Researcher: The target is a DNA binding HTH domain-containing protein from unclassified Deltaproteobacteria.

Target sequence: MDSGKTYASAKALERCVSDCEKTVIIHALRRTKGDTTMAAQMLGTTKRSLAGKIHKYEIDCTQFESE

Starting antibody Fv, numbered sequentially along each chain: VH: EVQLLESGGGLVQPGGSLRLSCAASGFIIRYAIMSWVRQAPGKGLEWVSAIRGRSGRTYYADSVKGRFTISRDNSKNTLYLQMNSLRDEDTAVYYCAKLAKGANGYWASDWGQGTLVTVSS VL: DIQMTQSPSSLSASVGDRVTITCQASQDIDFNLNWYQQRPGKAPKLLIFEADFLKTGVPSRFSGSGSGTDFTFTISSLQPEDIATYYCQQVDGYSMTFGQGTKLEIK

Backbone model:
């Protein structure tokens, strides 16, 4: 349990969960070189759900493209 | 934090040439999709040109094709627009923009402040 | 080529009013429509992308909706700082097509 932290925001838990989710999504997109179909399979979600999260977190997918 | 700073605008005669620069920071221009968008005084926004990051492939609006050249210097993290054979209708504020890509779509996530080009006798 | 048509071209409203601007594409563009605000003398600023996603830092009074060919931009309660011209836009890979703009004034 993380008992030593001061929570200055009413949304501290949401922020923590969001940061973790964003990190996991970026990792999957990086491993799949931006293939959202494969990334969704890796994450156990749908392509549509993943697209919504990519947009919510404003992830720029150009960073994952290969040449 | 992304920042874009245009420069090189000014007054030029019809048929003349001018080169615009856009200094980029907060990202590596080599991997980005960059665009020029212009706005004539009192008018709306008009797309001019784009360069694709990794491939460097370039694209132009029909109105400028053959006269304008988009390019970049990756070592200086700078985007350029070479404008030749300038006409009165090229008078505008020229904005540099960085595109972002989502799952499928694109949008201009960051814009510079613009630089004014006036083509007048 | 895709044509983008905004309505109205100009609009005058009071502080607190609900403001609605529409944008129509000449062909189906799915959700690939963006909204920009341009305050007088300033560069455009992205507000909404992919029809209804609010850019981080944009006030929640702004919203977007629609898909296919018909899109709507709404300010739920107009504020004085919302004086600007608003543009819809689609991007076809790398080329952009903007609506003609809607100039919003406070009466």
């Amino acid at each position: 349990m993380d008992s030593g932290k001061t929570y200055a925001s009413a949304k501290a838990l949401e922020r923590c969960v969001s940061d973790c989710e964003k990190t996991v999504i970026i990792h999957a997109l990086r491993r799949t070189k931006g293939d959202t179909t494969m990334a969704a399979q890796m994450l156990g979600t749908t392509k549509r759900s993943l697209a919504g999260k990519i947009h919510k977190y404003e992830i720029d997918c150009t960073q994952f493209e290969s040449e | 934090e992304v920042q874009l700073l245009e420069s090189g605008g000014g007054l030029v005669q019809p048929g003349g040439s001018l080169r615009l620069s856009c200094a980029a920071s907060g990202f590596i221009i080599r991997y980005a999709i960059m665009s020029w968008v212009r706005q004539a005084p009192g008018k709306g926004l008009e797309w001019v040109s784009a360069i694709r990051g990794r491939s460097g492939r370039t694209y132009y609006a029909d109105s400028v094709k053959g006269r304008f050249t988009i390019s970049r210097d990756n070592s200086k993290n700078t985007l350029y627009l070479q404008m030749n054979s300038l006409r009165d209708e090229d008078t505008a504020v020229y904005y540099c923009a960085k595109l972002a890509k989502g799952a499928n779509g694109y949008w201009a996530s960051d814009w510079g402040q613009g630089t004014l080009v006036t083509v007048s006798s | 080529d895709i044509q983008m048509t905004q309505s109205p071209s100009s609009l005058s409203a009071s502080v607190g009013d609900r403001v609605t601007i529409t944008c129509q594409a000449s062909q189906d563009i799915d959700f690939n429509l963006n909204w920009y605000q341009q305050r007088p003398g300033k560069a455009p600023k992205l507000l909404i992308f992919e029809a209804d996603f609010l850019k981080t830092g944009v006030p929640s009074r702004f919203s977007g909706s629609g898909s296919g060919t018909d899109f709507t931009f709404t300010i739920s309660s107009l504020q004085p700082e919302d004086i600007a011209t608003y543009y819809c836009q689609q991007v076809d890979g790398y080329s952009m097509t903007f609506g003609q703009g809607t100039k919003l004034e406070i009466k």

Modeller: All structures and binding effects here come from computational prediction, not measurement.

Researcher: The first round is light-chain p.Phe31Tyr, in CDR-L1, where phenylalanine has no steady target contact. What happens?

Modeller: Predicted affinity is about the same, so the starting design remains the running best. Tyrosine finds no steady partner either, and heavy-chain Arg30 loses its salt bridge to target Glu67.

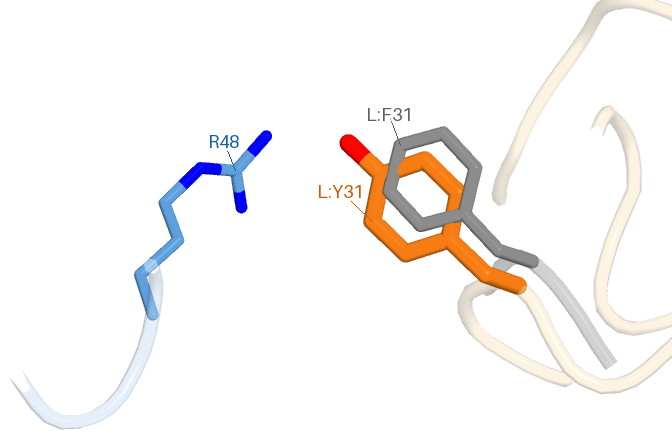
Light-chain p.Phe31Tyr near target Arg48, with the old side chain gray, the new one orange and target residues blue. Throughout, dashed lines are the polar contacts of just the one model drawn; the text goes by what most predictions agree on, which may be fewer bonds.

Researcher: What about heavy-chain p.Gly102Met? This CDR-H3 glycine grazes target Ile54, His55, Ile59 and Cys61.

Modeller: It is predicted to impair binding severely and is dropped. No reliable pose emerges; perhaps methionine is too long for the space.

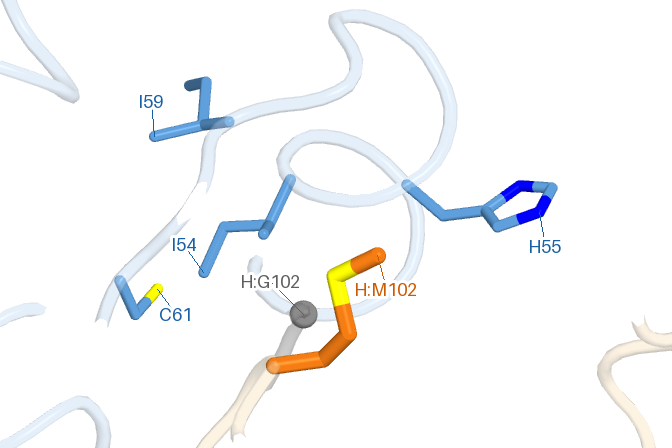
Heavy-chain p.Gly102Met with target Ile54, His55, Ile59 and Cys61.

Researcher: Next, heavy-chain p.Leu99Phe / light-chain p.Lys55Tyr. The CDR-H3 leucine brushes target Asp60, and the CDR-L2 lysine forms a salt bridge with target Glu58.

Modeller: The pair scores far below the running best and is discarded. Its placement is uncertain. Lost charge or added bulk could be responsible, but the swaps can't be separated.

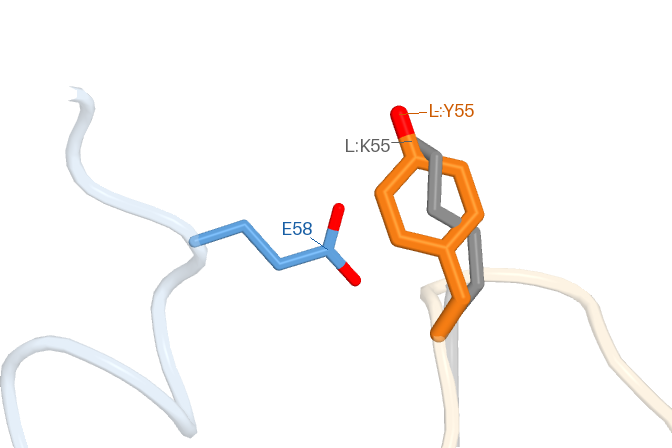
Light-chain p.Lys55Tyr, laid onto the earlier design's pose, with target Glu58.

Researcher: And heavy-chain p.Asn104Tyr? That CDR-H3 asparagine has no lasting contact.

Modeller: Predicted affinity is higher, making this the running best. Tyrosine packs against target Lys47, Arg48 and Ala51 and hydrogen-bonds to Arg48's backbone. Its ring probably suits the long hydrocarbon stems of those basic residues. The pose also shifts: heavy-chain Lys101 gains a salt bridge to target Glu65, and heavy-chain Ala103 trades its backbone hydrogen bond from target His55 to Thr36.

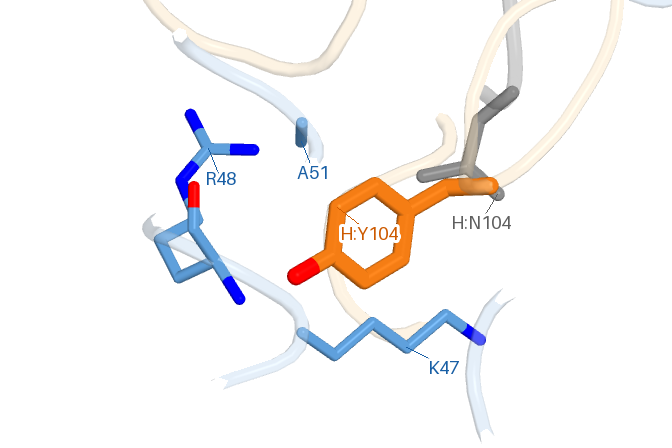
Heavy-chain p.Asn104Tyr with target Lys47, Arg48 and Ala51.

Researcher: Now light-chain p.Phe31Asp/p.Leu54Ser. The phenylalanine currently rests against target Arg48, while the CDR-L2 leucine skims target His55.

Modeller: This is expected to be a weaker binder, so neither swap stays. Aspartate keeps the packing and adds a salt bridge to target Arg48; serine still only skims target His55. The new charge pair may not repay the loss of the ring, though either swap could be responsible.

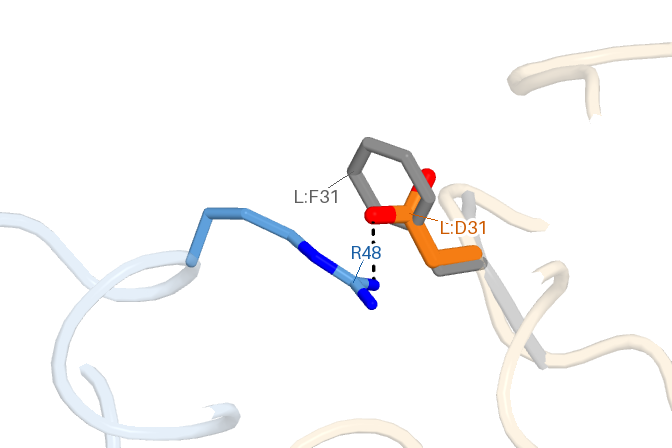
Light-chain p.Phe31Asp with target Arg48.

Researcher: How does light-chain p.Phe31Tyr fare with that ring now against target Arg48?

Modeller: It scores level with the running best, which stands. Tyrosine packs there too, and its hydroxyl apparently adds nothing.

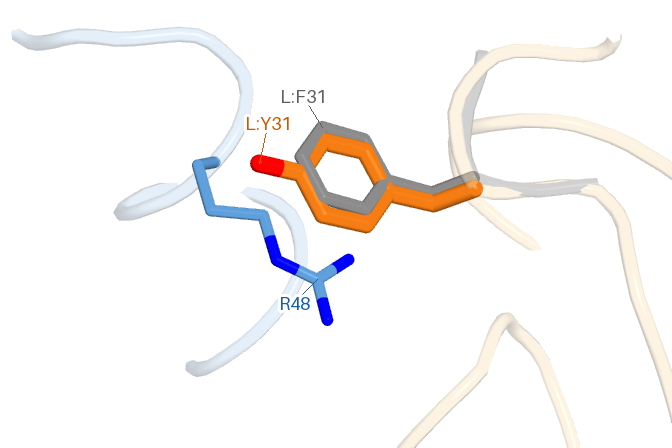
Light-chain p.Phe31Tyr with target Arg48.

Researcher: Take heavy-chain p.Gly102Asn. In this pose, glycine just brushes target Cys61.

Modeller: The swap is predicted to diminish binding and isn't kept. Asparagine hydrogen-bonds to the backbone of target Ala51 and His55 and packs on Ile54, but heavy-chain Lys101 loses its packing on target Thr62. Accommodating asparagine may disturb this version of the loop.

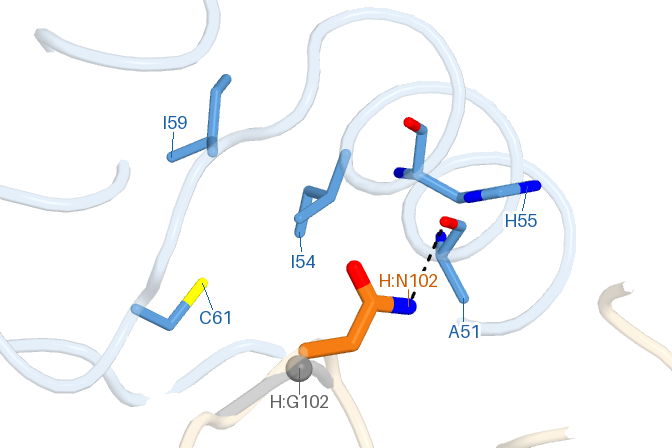
Heavy-chain p.Gly102Asn with target Ala51, Ile54 and His55.

Researcher: What of heavy-chain p.Arg52Lys, in CDR-H2? The arginine forms a salt bridge with target Glu65.

Modeller: Predicted affinity hardly moves, and arginine stays. Lysine only grazes target Glu65, Ser66 and Glu67, suggesting the bridge contributes little.

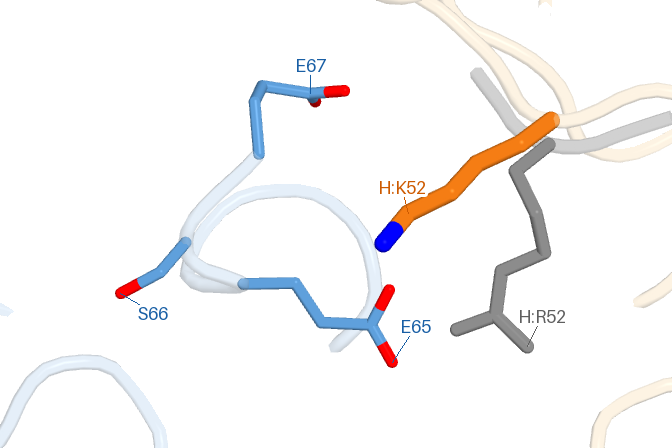
Heavy-chain p.Arg52Lys with target Glu65, Ser66 and Glu67.

Researcher: Then light-chain p.Asp52Gly, at a CDR-L2 aspartate salt-bridged to target Arg48?

Modeller: It scores much the same, leaving the running best unchanged. Glycine scarcely reaches target Arg48. Solvent-exposed salt bridges often give little net gain, which may apply here.

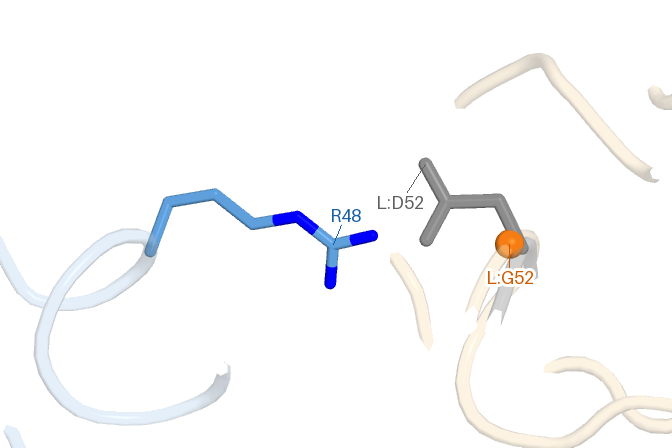
Light-chain p.Asp52Gly with target Arg48.

Researcher: Consider heavy-chain p.Gly102Tyr, at the glycine beside target Cys61.

Modeller: Predicted affinity is far lower, so it is set aside. Tyrosine packs against target Ile54, His55, Glu58, Ile59 and Asp60. However, heavy-chain Lys101 loses target Thr62, and heavy-chain Tyr104 loses its hydrogen bond to target Arg48. The ring probably displaces its neighbours.

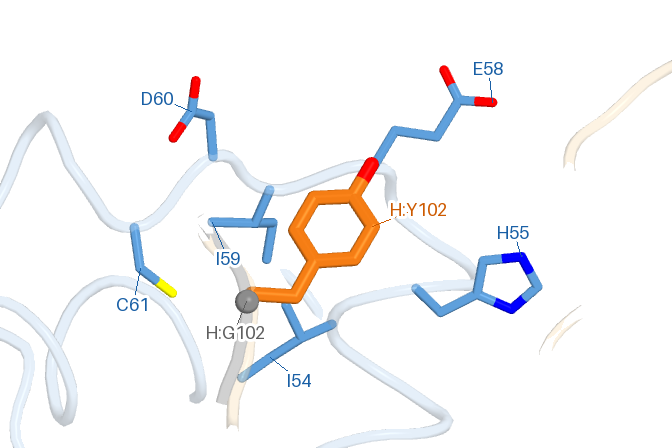
Heavy-chain p.Gly102Tyr with target Ile54, His55, Glu58, Ile59 and Asp60.

Researcher: And light-chain p.Leu54Gly, where leucine lightly touches target His55?

Modeller: No real change in binding is predicted, and leucine remains. Glycine makes the same faint contact. This side chain seems dispensable, hinting that aspartate caused the earlier pair's decline, although serine is never tried alone.

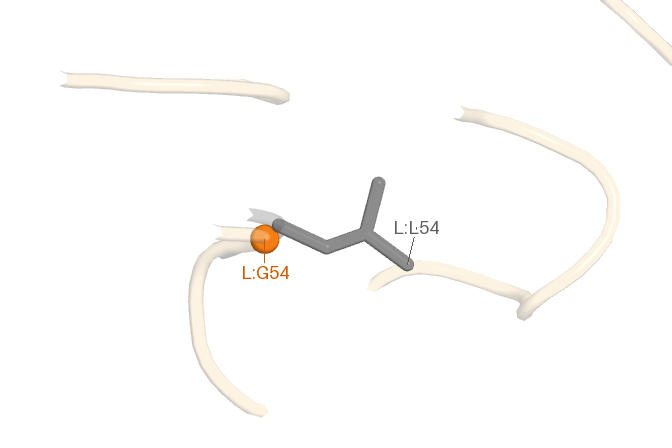
Light-chain p.Leu54Gly, with no target residue close enough to draw.

Researcher: Next is heavy-chain p.Arg54Ala. This CDR-H2 arginine lies against target Glu67.

Modeller: The variant scores on a par with the running best and isn't adopted. Alanine hardly reaches that terminal glutamate, which may be too mobile to offer much grip.

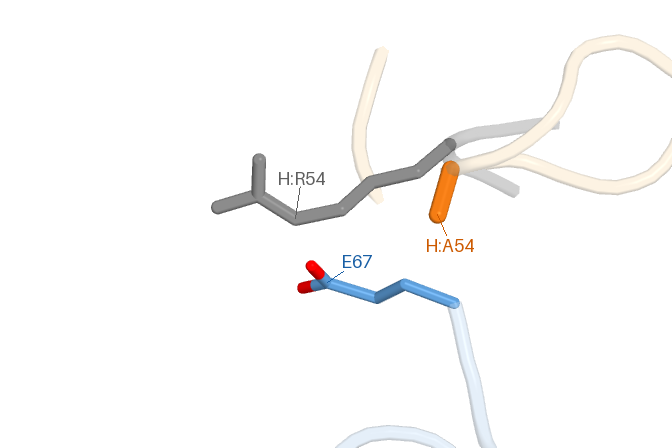
Heavy-chain p.Arg54Ala with target Glu67.

Researcher: What about heavy-chain p.Lys101Arg, in CDR-H3? The lysine's backbone hydrogen-bonds to target Asp60 and Cys61; it also packs on Cys61 and Thr62 and salt-bridges Glu65.

Modeller: This is predicted to improve binding and becomes the running best. Arginine keeps the backbone bonds and salt bridge, and adds a hydrogen bond to the backbone of target Gly34. Heavy-chain Tyr106 takes over packing on target Thr62. The broad guanidinium group likely serves more partners than lysine's amine can.

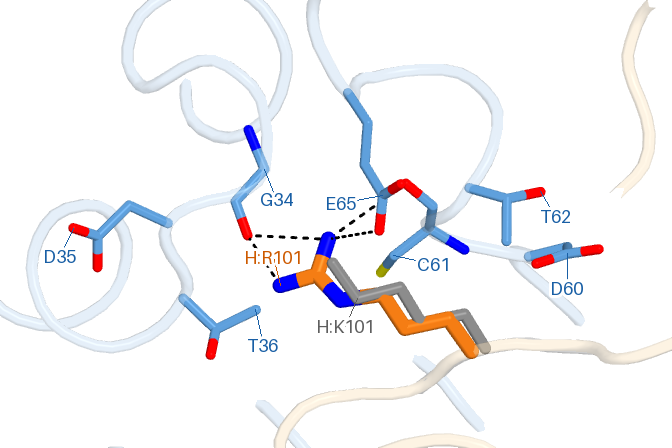
Heavy-chain p.Lys101Arg with target Gly34, Asp60, Cys61, Thr62 and Glu65.

Researcher: Now heavy-chain p.Gly102Asn/p.Trp107His. The glycine grazes target Thr36 and Cys61, and the CDR-H3 tryptophan makes no steady contact.

Modeller: The pair is expected to be a stronger binder, and both swaps carry forward. Asparagine hydrogen-bonds to the backbone of target Ala51 and His55 and packs on Ile54 and His55; the new histidine has no steady partner. Light-chain Leu54 gains a backbone hydrogen bond to target His55, and heavy-chain Ile33 and Arg52 engage target Thr62 and Glu67, respectively. Heavy-chain Arg101 or His107 may help the loop accommodate asparagine, but this round can't apportion credit.

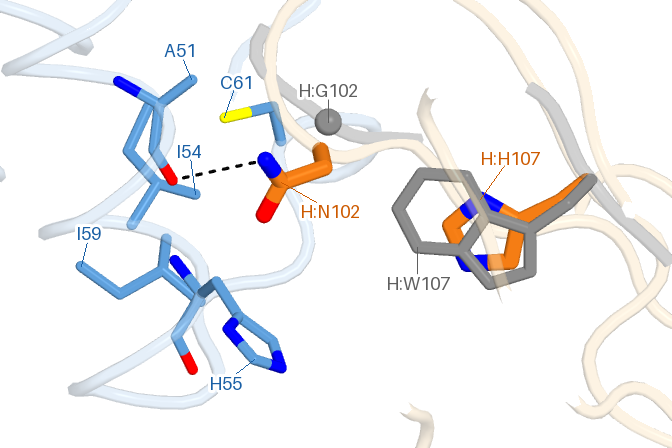
Heavy-chain p.Gly102Asn/p.Trp107His with target Ala51, Ile54 and His55.

Researcher: And heavy-chain p.Arg101Asn/p.Asn102Gln? The arginine holds target Gly34, Asp60, Cys61 and Glu65; the asparagine holds Ala51, Ile54 and His55.

Modeller: Together they are predicted to diminish binding sharply, so both go. Heavy-chain Asn101 keeps the backbone bonds but loses target Gly34, and its link to Glu65 becomes a plain hydrogen bond. Heavy-chain Gln102 only packs on target Ile54, and light-chain Leu54 loses its bond to target His55. Charge and side-chain length could both matter.

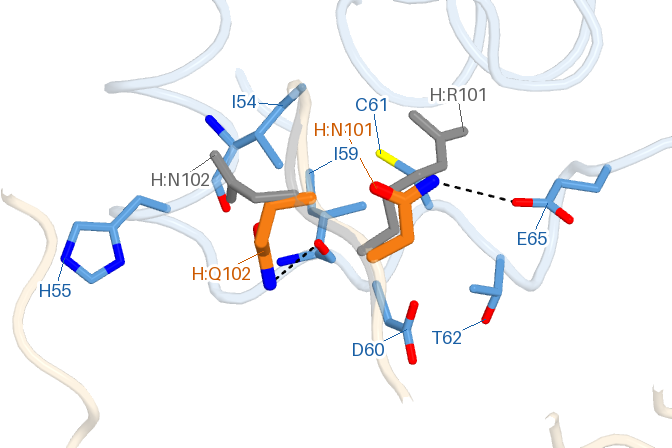
Heavy-chain p.Arg101Asn/p.Asn102Gln with target Ile54, His55, Asp60, Cys61 and Glu65.

Researcher: What does light-chain p.Phe31Tyr do in this background? Phenylalanine still leans on target Arg48.

Modeller: Predicted affinity is essentially unchanged, so phenylalanine stays. Tyrosine packs likewise, while heavy-chain Arg52 loses its bridge to target Glu65. Either ring seems adequate.

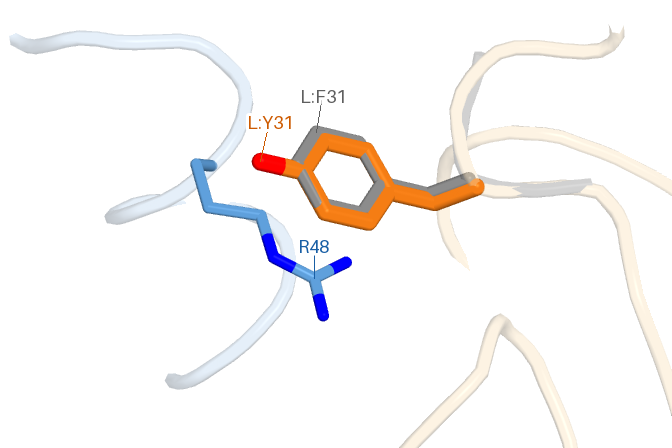
Light-chain p.Phe31Tyr with target Arg48.

Researcher: How about heavy-chain p.Ser55Gly? This CDR-H2 serine's backbone hydrogen-bonds to target Glu67.

Modeller: It is predicted to boost binding and gives a new running best. Glycine only grazes target Glu67, and heavy-chain Tyr104 leaves target Ala51, while light-chain Glu50 gains a salt bridge to target Arg48. Local contacts don't explain the gain; a more flexible loop may let the antibody settle differently.

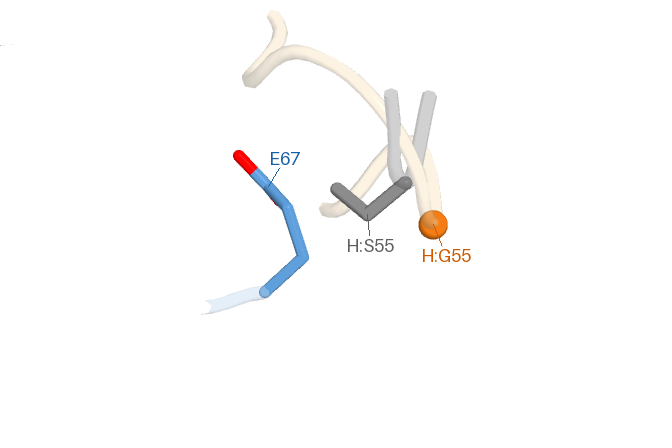
Heavy-chain p.Ser55Gly with target Glu67.

Researcher: Then heavy-chain p.Asn102Gly, at the asparagine that bonds to target Ala51 and His55 and packs on Ile54?

Modeller: That scores below the running best, so asparagine stays. Glycine loses those bonds and merely brushes target Thr36, Ile54 and Cys61. Heavy-chain Arg101 and Tyr104 regain some packing, but light-chain Glu50 loses its new bridge. This isolates asparagine as helpful in this background, probably through its hydrogen bonds.

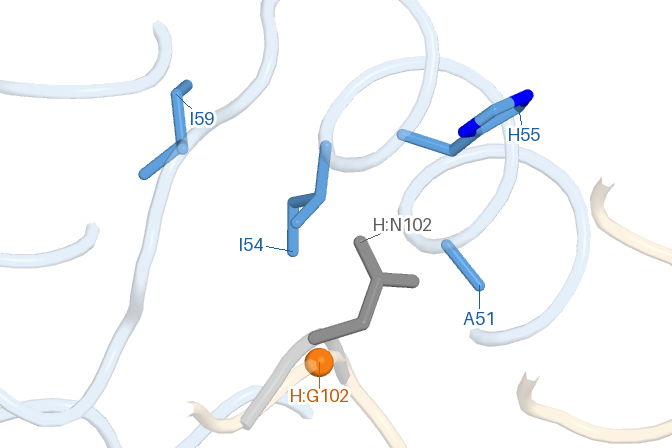
Heavy-chain p.Asn102Gly with target Ala51, Ile54 and His55.

Researcher: Which design is best overall?

Modeller: The one with heavy-chain p.Ser55Gly/p.Lys101Arg/p.Gly102Asn/p.Asn104Tyr/p.Trp107His and the original light chain. Its predicted affinity is far higher than the start's, and its interface is modelled confidently.

Final sequence: VH: EVQLLESGGGLVQPGGSLRLSCAASGFIIRYAIMSWVRQAPGKGLEWVSAIRGRGGRTYYADSVKGRFTISRDNSKNTLYLQMNSLRDEDTAVYYCAKLARNAYGYHASDWGQGTLVTVSS VL: DIQMTQSPSSLSASVGDRVTITCQASQDIDFNLNWYQQRPGKAPKLLIFEADFLKTGVPSRFSGSGSGTDFTFTISSLQPEDIATYYCQQVDGYSMTFGQGTKLEIK

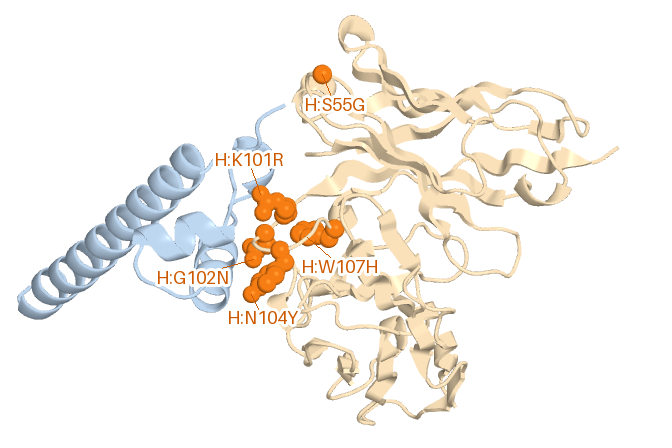
The final complex, target pale blue and binder pale orange, with side chains that differ from the start as orange spheres.

Researcher: What does this target want from a binder?

Modeller: The predictions favor an interface centred on CDR-H3. Heavy-chain Arg101 spans target Gly34 and Glu65 while its backbone grips Asp60 and Cys61, and heavy-chain Lys98 pairs with that aspartate. Heavy-chain Tyr104 lays a ring against target Lys47 and Arg48. Heavy-chain 102 suits a compact amide bonding to the backbone of the target's helix, though only in the later backgrounds. Heavy-chain 55 favors glycine.

In support, light-chain Phe49 and Phe53 pack around target His55, while an aromatic at light-chain 31 and acidic light-chain Glu50 meet target Arg48.

The predictions argue against methionine or tyrosine at heavy-chain 102, and against changing heavy-chain Arg101 and Asn102 together to asparagine and glutamine. They also give little reason to chase peripheral salt bridges, several of which vanish without a predicted cost.